Designing a minibinder against a DUF3791 domain-containing protein

The target, a DUF3791 domain-containing protein from Bacteroidota: MEREQVGRIRYMVALISEFAKLYGLAPGRAYLYLKRFGGMDYVEEHYEVLHTLSFAEVLSDLSVICQRHGGFLMYDGYAALPRF

The starting binder, 93 residues long: NKAKEELLKLIDIVIKFIADIIELIIELIKEYIRIDKAGDDSEESKEKKRLILKEIKEIIPDTAEGMKLMFRAIAELLEEVLEEEEEEEEEEQ

Predicted structure:
């Protein structure tokens, strides 16, 4: 049970780092954005499926989910387009 | 070994998260002070200051939650490293 929890946490940290790279954000700001706009909850709820997908697929899903919750970062395929 | 490498990567990530959030809070405080020193008593300026304080208030619990999770992962990886050290010592004997 502790091993399963640690694997989930390691996945979430890695995903935050990849999200930060995608949008050119510092890691803390990427985390706070994901936390505020429902991205962290989405990952926690769907971990069993998400960790089997590529990061590209999951990052696209995260972008859409966050936008639905009021987020302002836009993903348009192979290039991220940050918006204020 | 692999567990040690993963532990160092995780610690580096945690350090960068902490540093970034501290920098963000400092930037928000600097902006609050800048608006306050300008002496503009408009409702727009008062609202901006209120929003800055609200943002700082929300950042703190979110950060604490994230840090708690990350330190739990560090503790688990450290246990894994200690287990590997014990196994290596037994094999050498």
């Amino acid at each position: 049970m502790e091993r399963e929890q640690v694997g989930r946490i390691r996945y979430m940290v890695a995903l935050i780092s990849e999200f930060a790279k995608l949008y050119g954000l510092a890691p803390g700001r990427a985390y706070l954005y994901l936390k505020r706009f429902g991205g962290m909850d989405y990952v926690e709820e769907h971990y069993e499926v998400l960790h089997t997908l590529s990061f590209a697929e999951v990052l696209s899903d995260l972008s859409v989910i966050c936008q639905r919750h009021g987020g302002f970062l836009m993903y348009d395929g192979y290039a991220a387009l940050p918006r204020f | 070994n692999k567990a040690k490498e993963e532990l160092l990567k995780l610690i580096d990530i945690v350090i960068k998260f902490i540093a970034d959030i501290i920098e963000l809070i400092i930037e928000l405080i600097k902006e609050y002070i800048r608006i306050d020193k300008a002496g503009d008593d408009s409702e727009e300026s008062k609202e901006k200051k209120r929003l800055i304080l609200k943002e700082i208030k929300e950042i703190i619990p979110d950060t604490a939650e994230g840090m708690k999770l990350m330190f739990r992962a560090i503790a688990e990886l450290l246990e894994e490293v200690l287990e590997e050290e014990e196994e290596e010592e037994e094999e050498e004997q």

The site is mostly helical. It offers nonpolar surface at target V6, I9, V13, Y31 and L32, along with positive charges at target R3, R10, R29, K35 and R36. The binder meets it with helices 1 and 2. All structures and changes in binding here are predictions, not measurements. Below, target residues are marked as such, and all others belong to the binder.

Trial 1. Does G66F, in helix 2, weaken predicted binding? Result: No, it strengthens it, and the substitution is kept. Glycine offers only a backbone hydrogen bond to target Y31, whereas phenylalanine packs against that residue. The added nonpolar contact probably outweighs the loss of the salt bridge between D20 and target R29.

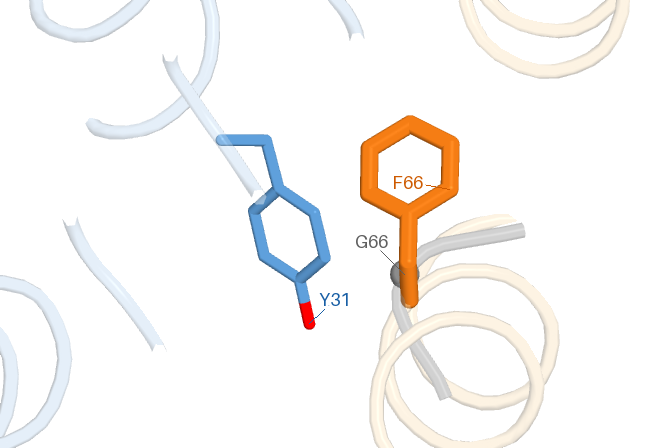
G66F beside target Y31, with the old side chain in gray, the new one in orange and target residues in blue. Each close-up shows one of several predicted models, with close polar atoms joined by dashes; the text goes by what most predictions agree on, which may be fewer bonds.

Trial 2. Would I regret ordering I21L, in helix 1? Result: Probably; predicted binding gets worse, so I21 stays. Both isomers touch target G28 and L32, but with leucine, nearby F17 loses target G28 and Y31. The different branching may disturb how its neighbor sits.

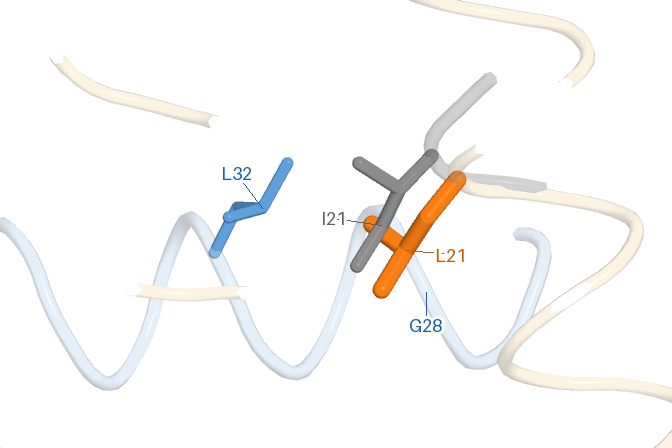
I21L with target G28 and L32.

Trial 3. Consider L69F with E80R, both in helix 2. Do they raise, lower or preserve predicted binding? Result: They lower it sharply and are dropped. Beforehand, L69 rests on target M12 and E80 forms a salt bridge with target R3; afterward, the binder cannot be placed reliably. Crowding by the ring and repulsion between arginines are both plausible, but neither is tested alone.

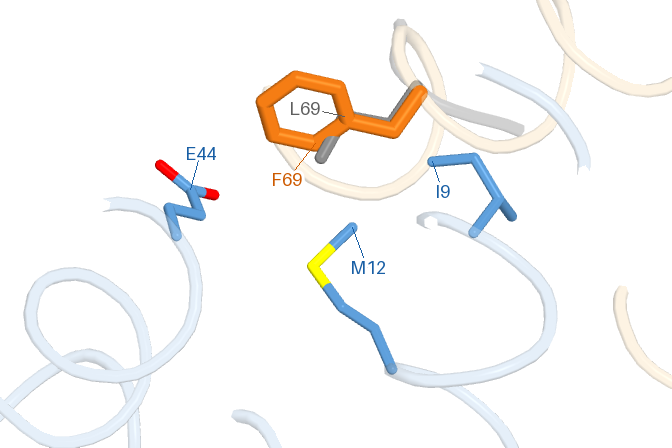
L69F with target I9, M12 and E44.

Trial 4. Rate F17A in helix 1 with E80D in helix 2: helps, hurts or neutral? Result: The pair hurts predicted binding and is discarded. F17 spans target I16, P27, G28 and Y31, while alanine reaches only target P27. Aspartate keeps the charge of E80 but is shorter, and the salt bridge to target R3 disappears. Either loss could be responsible.

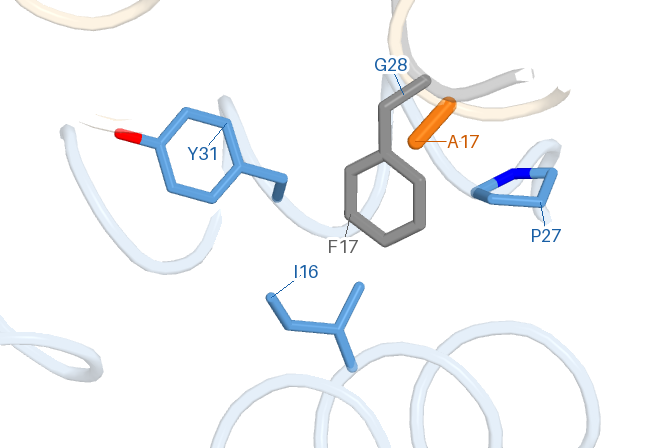
F17A with target I16, P27, G28 and Y31.

Trial 5. Does F66H make this a weaker binder in the model? Result: Yes, far weaker, so F66 stays. Phenylalanine lies against target Y31, but histidine yields no trustworthy arrangement of the complex. A smaller, polar ring may be poorly suited to this largely nonpolar patch.

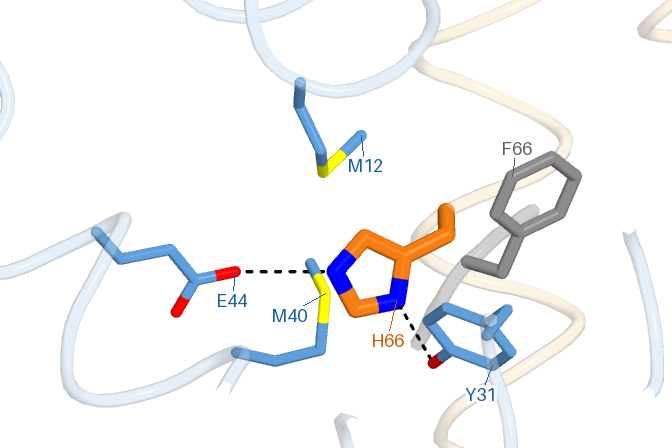
F66H with target M12, Y31, M40 and E44.

Trial 6. Is L24Y, in helix 1, something I'd regret ordering? Result: No, it improves predicted binding and joins the best design so far. Leucine touches only target R29, while tyrosine also reaches target L32 and F84. Its broad ring probably covers more of the surface beside the arginine.

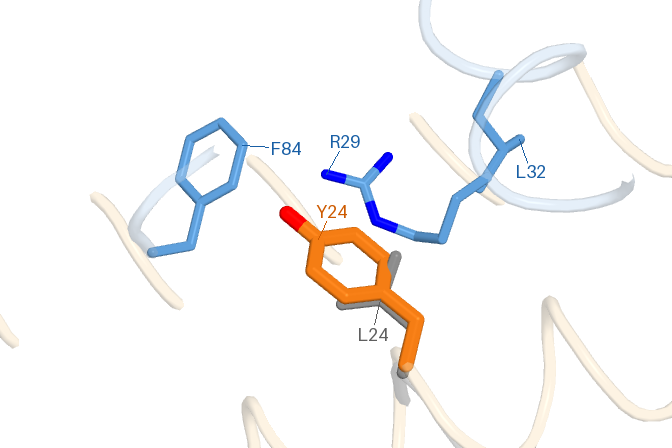
L24Y with target R29, L32 and F84.

Trial 7. Consider E6A, in helix 1. Does it raise, lower or preserve computed binding? Result: It lowers it, so E6 remains. Glutamate forms salt bridges with target R3 and R10, whereas alanine only grazes the latter. E83 picks up a salt bridge to target R3, apparently without making up the loss.

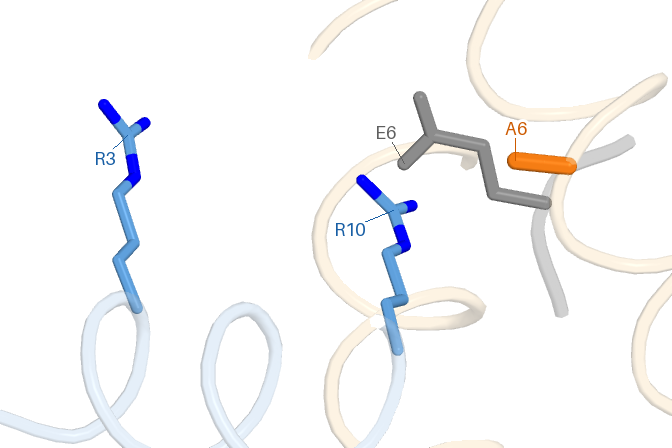
E6A with target R3 and R10.

Trial 8. Rate Y24L in helix 1 with E65K in helix 2: helps, hurts or neutral? Result: The pair hurts predicted binding badly and is dropped. Tyrosine's packing against target R29, L32 and F84 dwindles to glancing contact. Lysine removes a like-charge pairing between E65 and target E44 but finds no stable partner. Trial 6 suggests that losing tyrosine contributes, while the share due to E65K is uncertain.

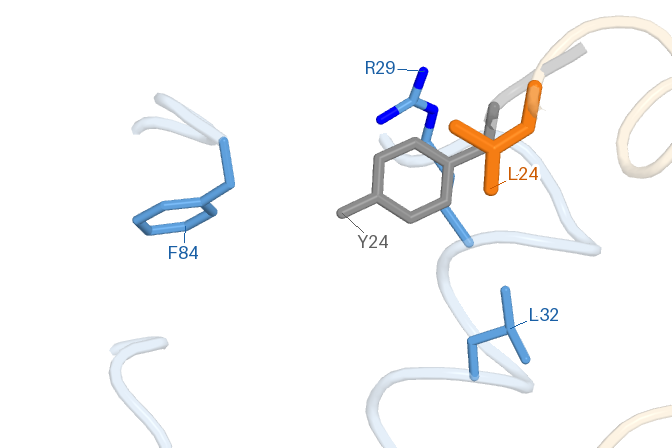
Y24L with target R29, L32 and F84.

Trial 9. Do L10F in helix 1 and D62E in helix 2 weaken predicted binding? Result: No, they strengthen it, and both are carried forward. L10 only brushes target I9, whereas phenylalanine settles against target R10 and V13. E62 keeps aspartate's backbone hydrogen bond to target Y31 and salt bridge to target R36, and its packing shifts from target K35 to R36. D20 also regains its salt bridge to target R29. Greater reach may help at either position, so the credit cannot be divided.

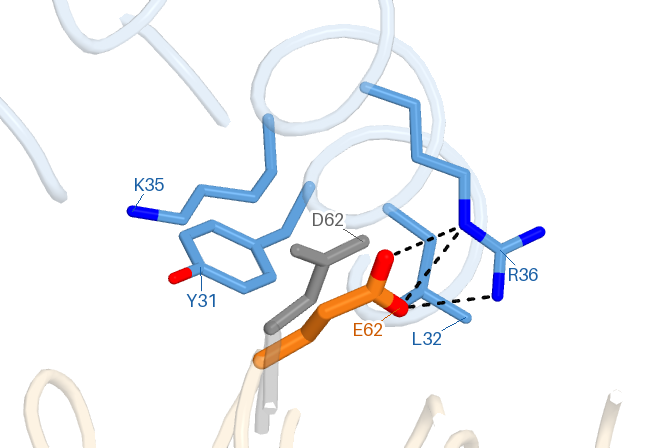
D62E with target Y31, L32, K35 and R36.

Trial 10. Would I regret ordering E58R, in helix 2? Result: Probably; modelled binding gets worse, so E58 stays. Glutamate has no lasting target contact in the best design so far, while arginine lies against target R36. Repulsion between the positive charges likely costs more than the contact gains.

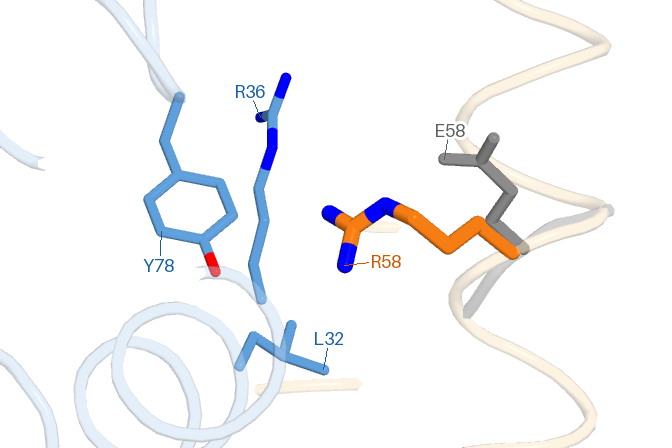
E58R with target L32, R36 and Y78, the old binder overlaid on the new pose.

Trial 11. Consider I33E, in helix 1. Does it raise, lower or preserve predicted binding? Result: It roughly preserves it and is not adopted. Neither side chain engages the target, which probably explains why even a new charge matters little.

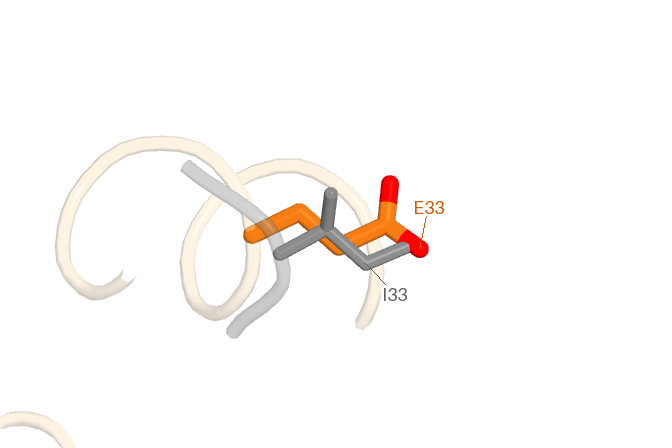
I33E, with no target residue near enough to show.

Trial 12. Rate L8I, in helix 1: helps, hurts or neutral? Result: About neutral for predicted binding, and L8 stays. Neither isomer makes steady contact with the target, so branching seems to matter less here than at position 21 in the interface.

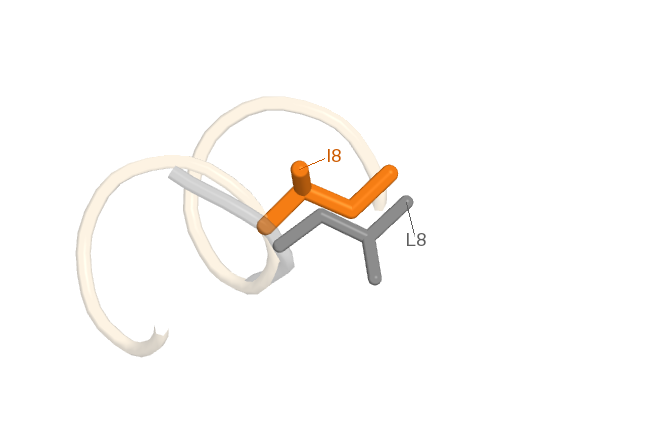
L8I, with no target residue within drawing range.

Trial 13. Does Y24Q make this a weaker binder in the model? Result: Yes, weaker, so Y24 is retained. Glutamine still touches target R29 and adds a hydrogen bond to it, but loses tyrosine's contact with target L32. D20 and E27 also lose their salt bridges to target R29. The hydrogen bond appears to be a poor exchange for aromatic packing and charge pairing.

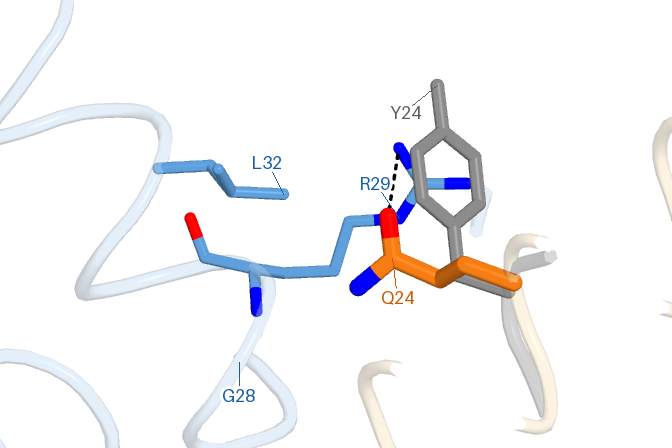
Y24Q with target G28, R29 and L32.

Trial 14. Is F66V something I'd regret ordering? Result: Probably; predicted binding declines, and F66 stays. In the best design so far, the ring contacts target M12, V13, I16 and Y31, and valine retains only the last. Nonpolar character alone seems insufficient without the size to span this patch.

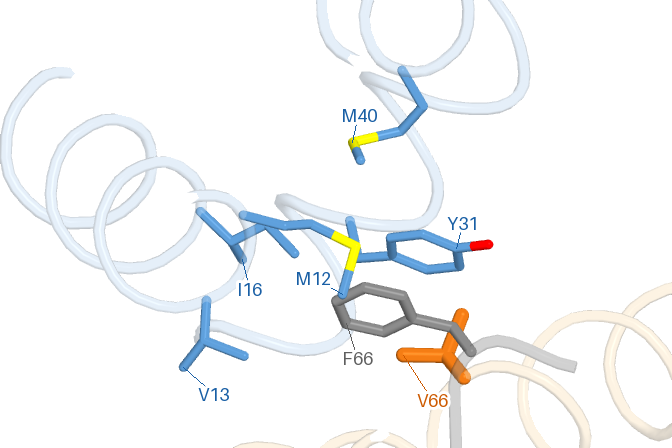
F66V with target M12, V13, I16, Y31 and M40.

Trial 15. Consider I13A, in helix 1. Does it raise, lower or preserve predicted binding? Result: It raises it and is kept. Isoleucine presses against target V13, which alanine hardly reaches, while F10 gains contact with target I9. The smaller residue may let that ring settle, though the contacts do not clearly explain the gain.

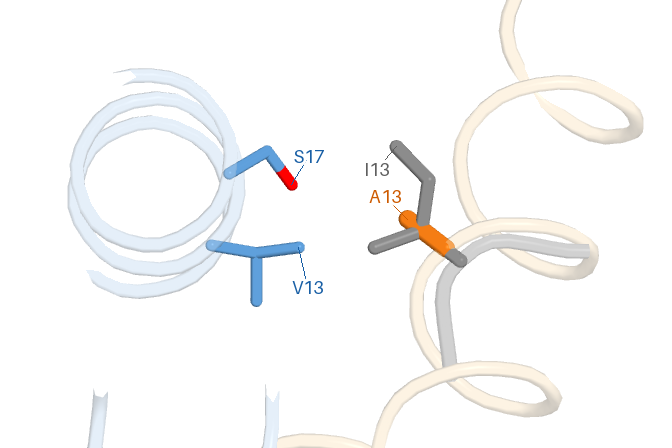
I13A with target V13 and S17.

Trial 16. Rate E58R, now with A13 in place: helps, hurts or neutral? Result: It hurts predicted binding severely and is discarded. Arginine again replaces an unengaged glutamate and lands beside target R36, and E62 loses its packing on that residue. Charge repulsion fits both attempts, although it is unclear why this penalty is larger.

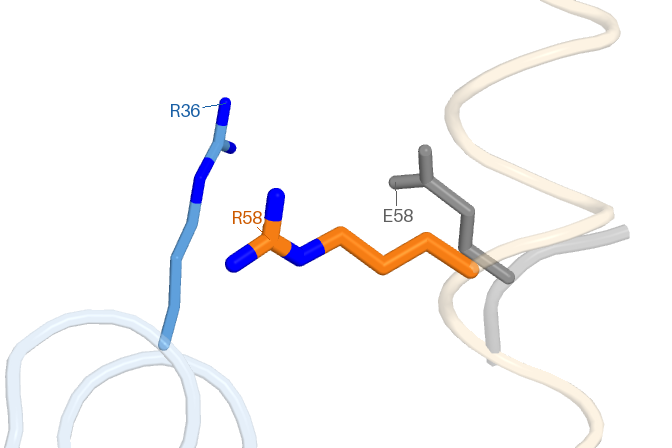
E58R with target R36.

The best design overall comes from trial 15 and carries L10F, I13A, L24Y, D62E and G66F. It is predicted to bind far better than the start, and its interface is modelled with confidence.

Its sequence: NKAKEELLKFIDAVIKFIADIIEYIIELIKEYIRIDKAGDDSEESKEKKRLILKEIKEIIPETAEFMKLMFRAIAELLEEVLEEEEEEEEEEQ

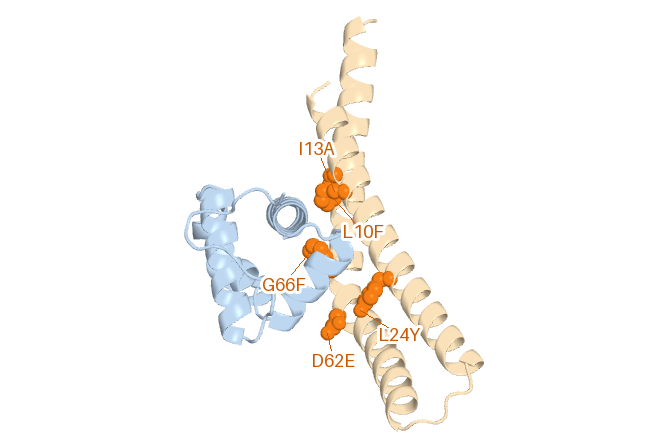
The final complex, with the target in pale blue, the binder in pale orange and side chains that differ from the start as orange spheres.

The predictions favor aromatic side chains over the target's nonpolar surface. The clearest cases are F66, against target M12, V13, I16 and Y31, and Y24, against target R29 and L32. F10 and F17 add packing, though each is tested only alongside another substitution. Bulk is not favored everywhere: position 13 does better with alanine than isoleucine, and position 21 prefers isoleucine to the equally large leucine.

Around this packing, the predictions favor acidic residues facing the target's arginines. E6 meets target R10, E76 and E80 meet target R3, D20 and E27 meet target R29, and E55 and E62 meet target R36; of these, only E6 is tested alone. The changes to avoid are removing that charge at position 6, placing arginine at position 58 beside target R36, giving up the ring at position 24, and using a small or polar residue at position 66.